Biochemist: The target is an anti-sigma factor antagonist from Spirochaetia: MQIEVRNLERASILNLKGRLDLEHVARLSESVMEALNRSQKYIVLNMIDVTDISSTGIGRILQLSRECESRGAALALSDPSAVVEYVLDLARLKDIFQIYASDQEALEKLQR

The starting design is a 93-residue minibinder: SLLFSPSESASARELSNKVFEEGGVVARRGKYGEILVAKDRRGLKLASRRDGKKLVKELPIEKASKKEFLKALKSFSEEIGISFEDVVKFLLQ

Backbone model:
Amino acid sequence: MQIEVRNLERASILNLKGRLDLEHVARLSESVMEALNRSQKYIVLNMIDVTDISSTGIGRILQLSRECESRGAALALSDPSAVVEYVLDLARLKDIFQIYASDQEALEKLQR
Amino acid sequence: SLLFSPSESASARELSNKVFEEGGVVARRGKYGEILVAKDRRGLKLASRRDGKKLVKELPIEKASKKEFLKALKSFSEEIGISFEDVVKFLLQ
Repeated sequence: MQIEVRNLERASILNLKGRLDLEHVARLSESVMEALNRSQKYIVLNMIDVTDISSTGIGRILQLSRECESRGAALALSDPSAVVEYVLDLARLKDIFQIYASDQEALEKLQR
Repeated sequence: SLLFSPSESASARELSNKVFEEGGVVARRGKYGEILVAKDRRGLKLASRRDGKKLVKELPIEKASKKEFLKALKSFSEEIGISFEDVVKFLLQ
């Protein structure tokens, strides 16, 4: 999995590419924690290029969302691929995450 | 009426076999955006996303046969404006 980070004034957009599974969750955690250490208030995980996601990957995102909240920040998912949407829907987890159609929509809703 | 040509039948048969395997999901992204077809414990799901537009078609498990899948896929291809044969080829890449 590759992560490209775009840092804005108060937000970080993390573009995730590839598989989000046990072997790659540590890199996701590191990238989110770096954004929190930069005092970012909004963290957006762009998922358009995520080709697969496991239960371990989902659990890690849940854990990171709680860590963001504990620091006064917010985490959202943007632009999930058809595969990610399918997996989240099958697991009945779509309502647990803040999911938006685009990075821009995510930032607008998180920054209200 | 001719629902299937000989070549259409061969490729369509291959796709239906892949989808009806245990845990069968076929998804592609490319020139037609994203197209996903799947069979699971709930039934059949056909999904498309292109240029921000989403389309989803579902059939319940009791209607989830290979024949019904191909019939649904043909109807679905018409809704997304791509020929049935082109959708099948796209998914089989």

How does it sit?

Structural biologist: Its strands lie against a target helix. Binder Val25, Leu36, Ala38 and Lys45 surround target Tyr86, to which binder Asp40 hydrogen-bonds. Around them, binder arginines and lysines pair with target Asp49, Asp79, Glu85 and Asp89. All structures and binding effects here come from computation, not measurement.

Biochemist: Trial 1 changes binder arginine 29 to glutamine. What happens?

Structural biologist: It is predicted to weaken binding. On the first strand, Arg29 forms a salt bridge with target Asp49 and a hydrogen bond to the backbone of Ile48. The shorter, neutral glutamine only grazes both, which probably explains the loss.

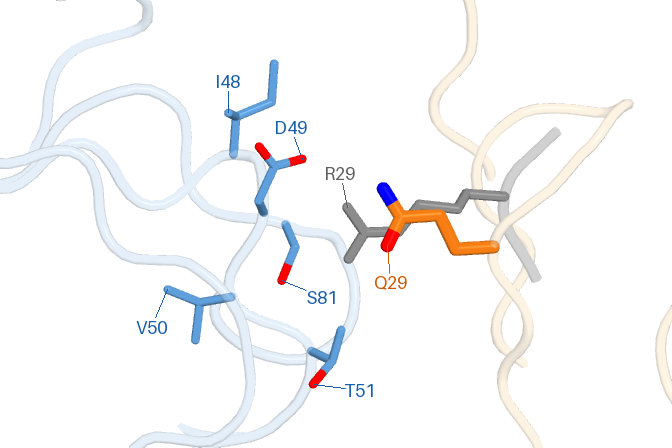
Arginine 29 to glutamine near target Ile48 and Asp49, with the old side chain gray, the new one orange and target residues blue. Dashes in these pictures mark polar contacts in a single prediction; the text follows the consensus of the predictions, so the two can differ.

Biochemist: Trial 2 combines valine 25 to tyrosine, glycine 33 to alanine and aspartate 40 to lysine.

Structural biologist: Predicted affinity is far lower, and no reliable placement emerges. Binder Val25 and Asp40 normally meet target Tyr86, while Gly33 sits in a loop without lasting contact. Crowding the target's ring or losing its hydrogen bond could be responsible.

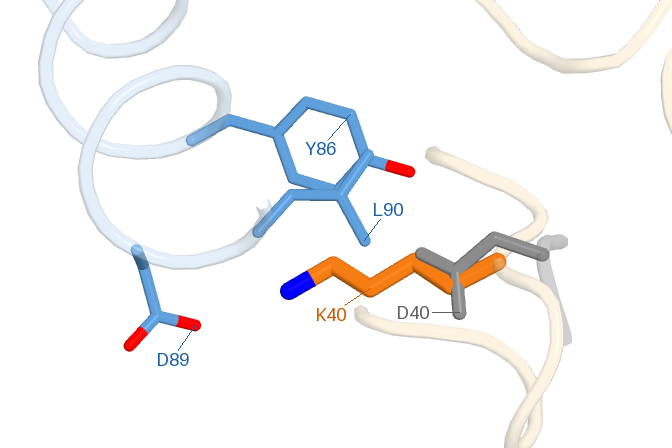
Aspartate 40 to lysine, overlaid on the earlier pose beside target Tyr86, Asp89 and Leu90.

Biochemist: And trial 3, with alanine 47 to valine, lysine 54 to glutamate and isoleucine 61 to lysine?

Structural biologist: It underperforms badly in silico, leaving the docking uncertain. Of the three original residues, only Lys54 holds a steady contact, a salt bridge to target Glu85. Reversing that charge may cause repulsion, though the mutations are not separated.

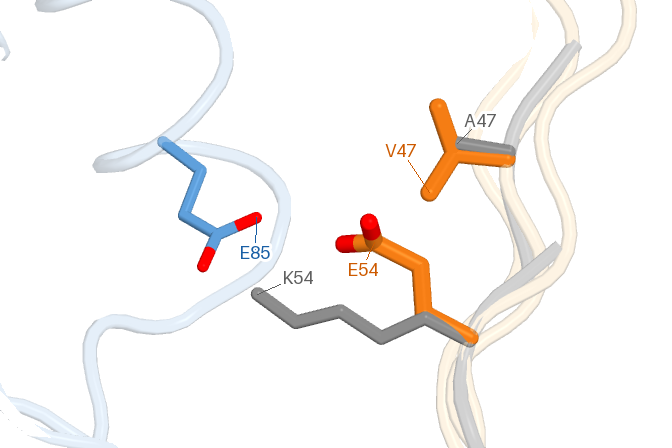
Lysine 54 to glutamate and alanine 47 to valine, overlaid on the earlier pose with target Glu85.

Biochemist: Trial 4 takes arginine 29 to aspartate, alanine 38 to tyrosine and arginine 42 to tryptophan.

Structural biologist: Together they are predicted to weaken binding greatly, with no trustworthy complex. The arginines that pair with target Asp49 and Asp89 are gone, and a tyrosine may not fit where the small alanine meets target Tyr86.

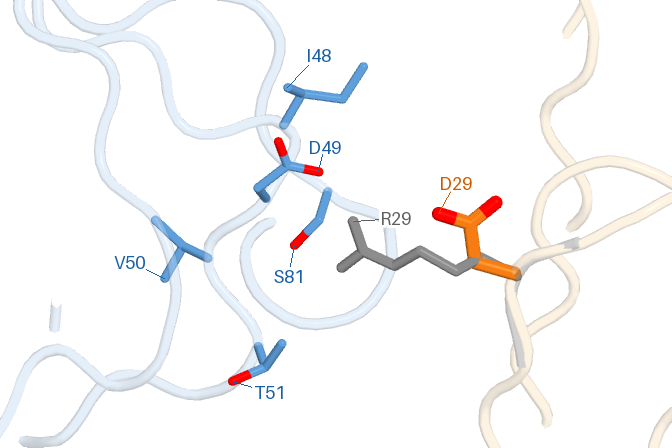
Arginine 29 to aspartate, superimposed on the earlier pose near target Ile48 and Asp49.

Biochemist: What about trial 5: arginine 29 to aspartate, glutamate 34 to lysine and arginine 49 to valine?

Structural biologist: Predicted affinity is again much lower, and the pose is unresolved. Originally, binder Glu34 hydrogen-bonds to the backbone of target Ala82, and the arginines pair with target Asp49 and Asp79. The replacements seem poorly suited to all three roles.

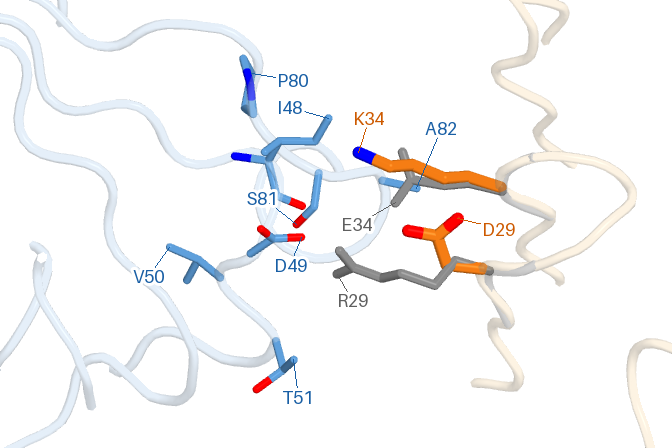
Glutamate 34 to lysine and arginine 29 to aspartate, overlaid on the earlier pose near target Asp49, Ser81 and Ala82.

Biochemist: Trial 6 changes only arginine 42 to aspartate.

Structural biologist: That underperforms in silico. This loop arginine pairs with target Asp89 and rests against Leu90. Aspartate forms a salt bridge with target Arg92 instead, which apparently does not repay the loss.

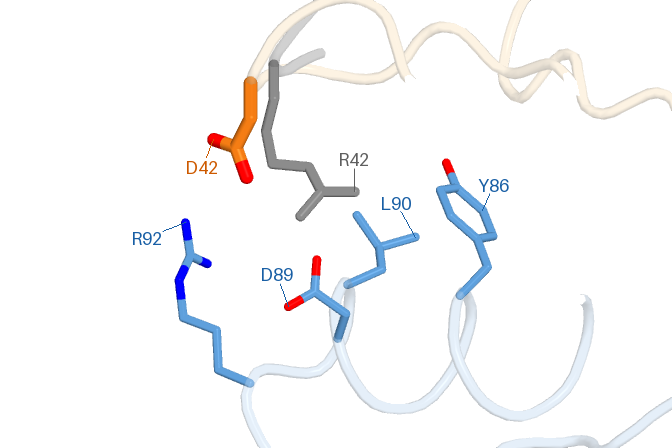
Arginine 42 to aspartate beside target Asp89, Leu90 and Arg92.

Biochemist: Trial 7 has glutamate 34 to aspartate, leucine 36 to phenylalanine and arginine 41 to isoleucine.

Structural biologist: The set is predicted to weaken binding sharply, and the new contacts cannot be assigned. On the second strand, Leu36 nestles against target Ala82, Val83 and Tyr86. Phenylalanine may be too bulky there, and aspartate too short to reach the target backbone. Any benefit from removing a positive charge near target Arg92 is hidden.

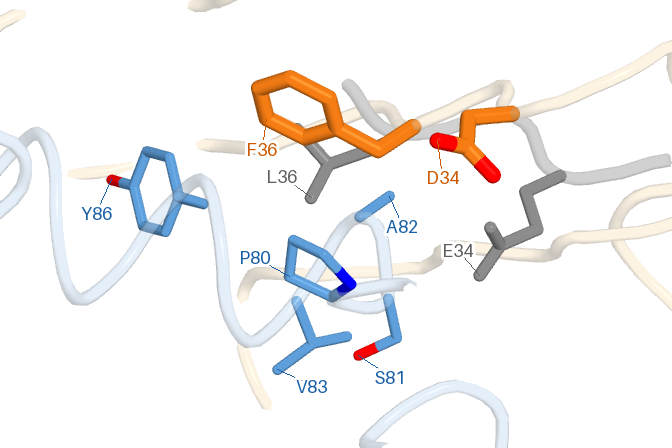
Leucine 36 to phenylalanine and glutamate 34 to aspartate near target Ala82, Val83 and Tyr86.

Biochemist: How does trial 8 fare, with alanine 38 to leucine, aspartate 40 to asparagine and arginine 41 to lysine?

Structural biologist: Its predicted affinity is far lower, without a dependable pose. Binder Ala38 and Asp40 both contact target Tyr86, so extra bulk or a weaker hydrogen-bond acceptor might disturb that fit. The lysine retains the positive charge that lies near target Arg92.

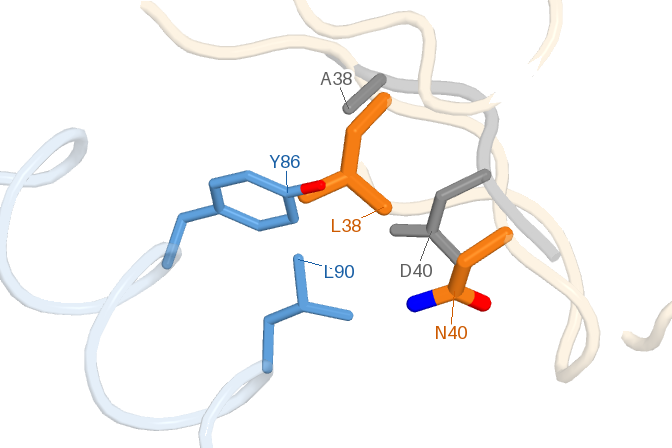
Aspartate 40 to asparagine and alanine 38 to leucine beside target Tyr86 and Leu90.

Biochemist: Trial 9 is arginine 42 to leucine.

Structural biologist: This single mutation underperforms severely in silico, and the binder finds no convincing position. Leucine could in principle touch target Leu90, but cannot pair with Asp89. Since aspartate here finds another partner and costs less, the position appears to need a salt bridge.

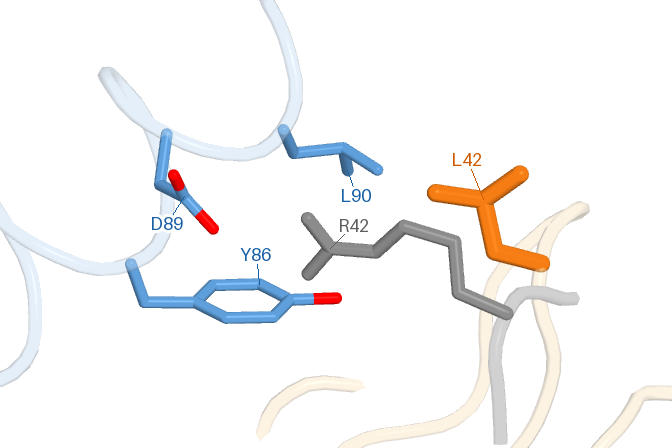
Arginine 42 to leucine near target Tyr86, Asp89 and Leu90.

Biochemist: Trial 10 pairs leucine 36 to glutamine with aspartate 40 to asparagine.

Structural biologist: Predicted affinity is much lower, with the arrangement in doubt. Glutamine brings a polar amide to the position facing target Ala82, Val83 and Tyr86, while asparagine alters that tyrosine's hydrogen-bond partner. Either could be costly.

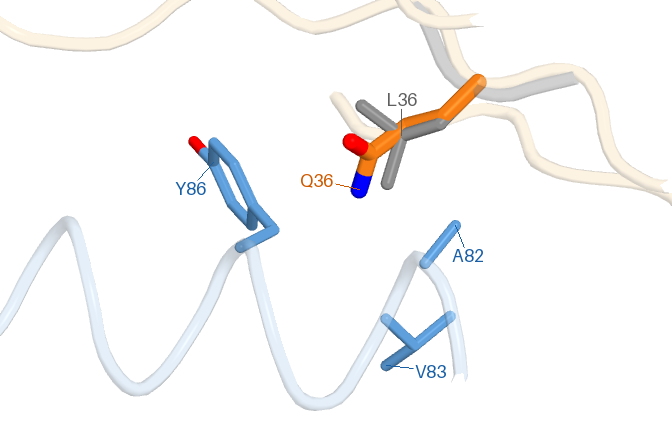
Leucine 36 to glutamine, overlaid on the earlier pose against target Ala82, Val83 and Tyr86.

Biochemist: And trial 11, arginine 49 to methionine with lysine 54 to glycine?

Structural biologist: The pair is predicted to weaken binding greatly, leaving no well-defined complex. Neither replacement can keep the salt bridges to target Asp79 and Glu85, and glycine may also loosen the binder's fourth strand.

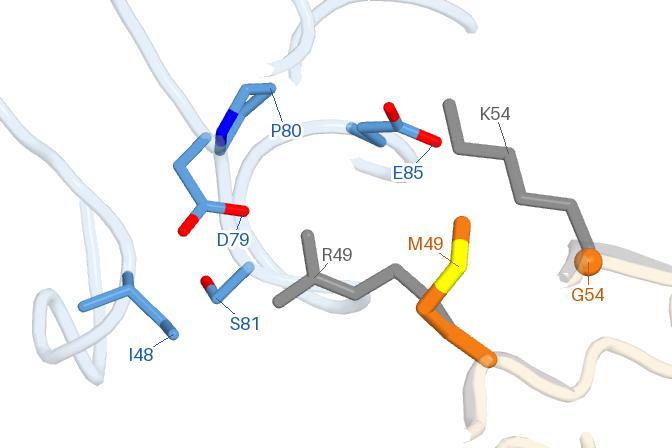
Arginine 49 to methionine and lysine 54 to glycine, superimposed on the earlier pose near target Asp79 and Glu85.

Biochemist: Trial 12 changes alanine 27 to serine.

Structural biologist: It outperforms the starting design in silico and becomes the current lead. Either side chain on this first strand only brushes target Val83. However, binder Glu34 gains a hydrogen bond to that valine's backbone, and binder Arg49 settles against target Asp79, so the benefit may be indirect.

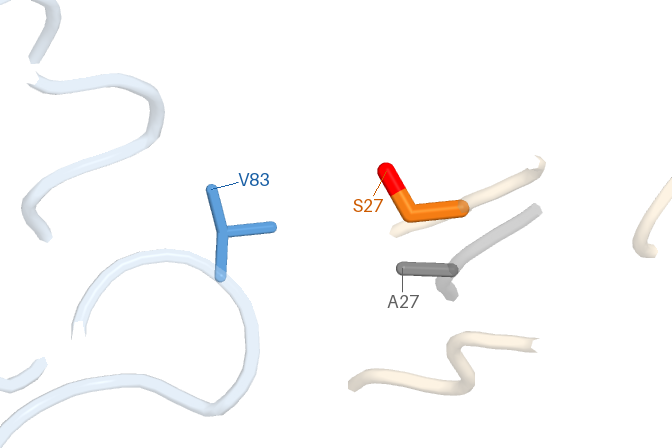
Alanine 27 to serine beside target Val83.

Biochemist: Keeping Ser27, trial 13 adds arginine 29 to glutamine and arginine 41 to tryptophan.

Structural biologist: Predicted affinity is higher, and both mutations carry forward. Binder Gln29 gives up the salt bridge to target Asp49, but hydrogen-bonds to the backbones of target Ile48 and Val50 and lies against Asp49 and Thr51. Binder Trp41 only skims target Leu90 and Arg92, yet removes a like charge near the latter. Binder Lys45 loses its salt bridge to target Asp89.

Glutamine alone underperforms in trial 1, so its value seems to depend on context. Relief of repulsion may contribute, but neither mutation can take sole credit.

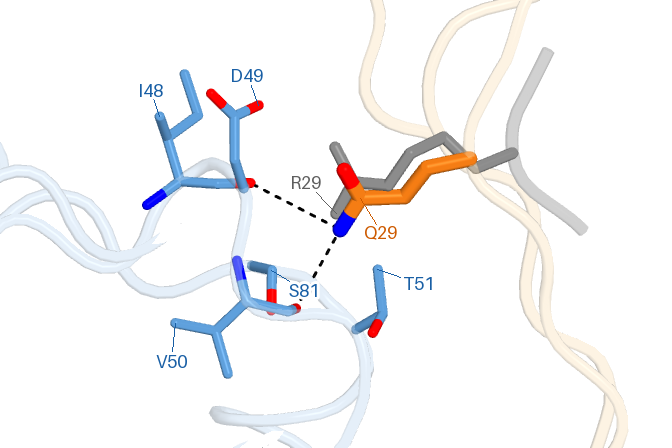
Arginine 29 to glutamine among target Ile48, Asp49, Val50 and Thr51.

Biochemist: What does leucine 46 to phenylalanine do in trial 14?

Structural biologist: Predicted affinity is essentially unchanged. Neither residue at this third-strand position makes lasting contact with the target, and the current lead keeps leucine.

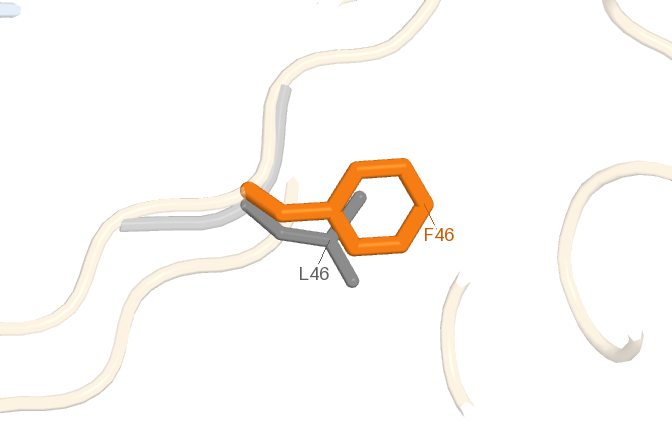
Leucine 46 to phenylalanine, with no target residue near enough to draw.

Biochemist: Trial 15 brings valine 25 to isoleucine, leucine 44 to valine and alanine 47 to valine.

Structural biologist: These are predicted to strengthen binding, and all three join the current lead. Binder Ile25 keeps the contact with target Tyr86 using a slightly larger side chain. Binder Val47 presses against target Ala82, which alanine scarcely reaches, while position 44 stays out of steady contact. Snugger hydrophobic packing is plausible, though no mutation is isolated. Val47 also appears in trial 3, suggesting that its companions or background matter there.

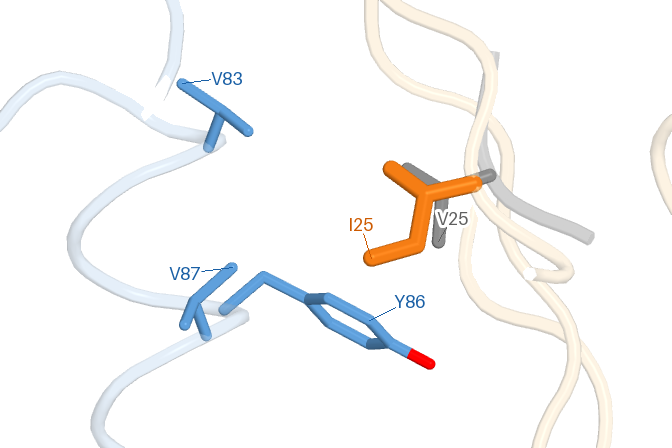
Valine 25 to isoleucine near target Val83, Tyr86 and Val87.

Biochemist: Trial 16 combines phenylalanine 4 to leucine, lysine 54 to glutamate and leucine 55 to tyrosine.

Structural biologist: It underperforms the current lead in silico. Binder position 54 loses its salt bridge to target Glu85. Binder Arg49 picks up that partner, but binder Leu36 and Val47 lose their packing against target Ala82. Positions 4 and 55 have no stable contact before or after, making the charge reversal the likeliest cause.

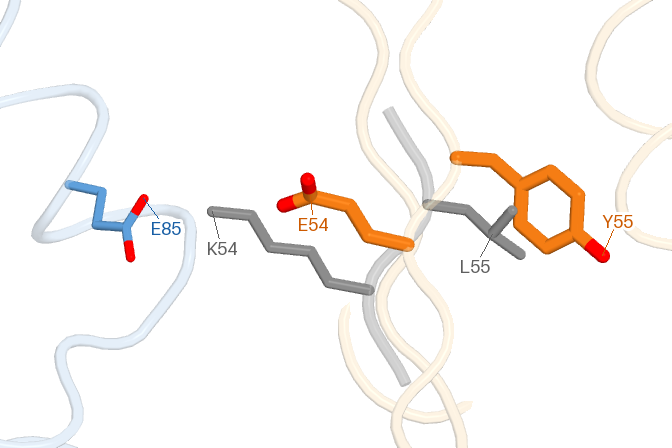
Lysine 54 to glutamate and leucine 55 to tyrosine, with target Glu85.

Biochemist: And trial 17, with phenylalanine 4 to leucine, isoleucine 61 to proline and lysine 67 to glutamate?

Structural biologist: It roughly matches the current lead in silico and is not kept. These loop and helix positions make no persistent target contact in either form.

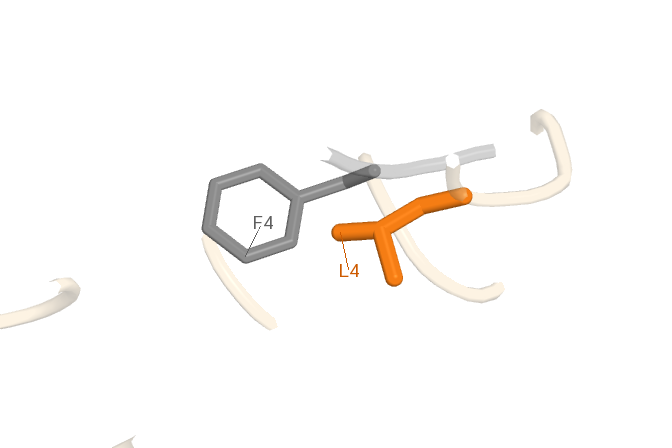
Phenylalanine 4 to leucine, with no target residue close enough to show.

Biochemist: Which design is best overall?

Structural biologist: The one from trial 15, carrying Ile25, Ser27, Gln29, Trp41, Val44 and Val47. Its predicted affinity is far higher than the starting design's, and its interface is modelled with confidence.

Its sequence is: SLLFSPSESASARELSNKVFEEGGIVSRQGKYGEILVAKDWRGVKLVSRRDGKKLVKELPIEKASKKEFLKALKSFSEEIGISFEDVVKFLLQ

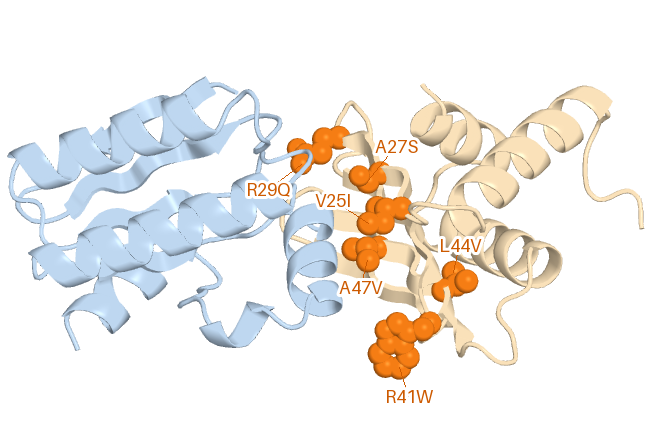
The final complex, with the target pale blue, the binder pale orange and side chains that differ from the start as orange spheres.

Biochemist: What does this target want from a binder?

Structural biologist: The predictions favor a close, mostly aliphatic surface against target Ala82, Val83 and Tyr86, supplied by binder Ile25, Leu36, a small Ala38, Val47 and the side chain of Lys45. They also favor well-placed hydrogen bonds: binder Asp40 to target Tyr86, and binder Glu34 to the backbone of target Ala82 and Val83. In the final model, binder Gln29 and Arg49 hold the target loop's backbone at Val50 and Ile48, respectively. Positive side chains at binder 42 and 54 complement target Asp89 and Glu85, while a neutral residue at 41 may suit nearby target Arg92.

They disfavor losing the positive charge at binder 42, and probably at 54. Aromatics at 25, 36 or 38, a polar residue at 36 and replacements for Asp40 also look risky, although that evidence comes only from combined mutations.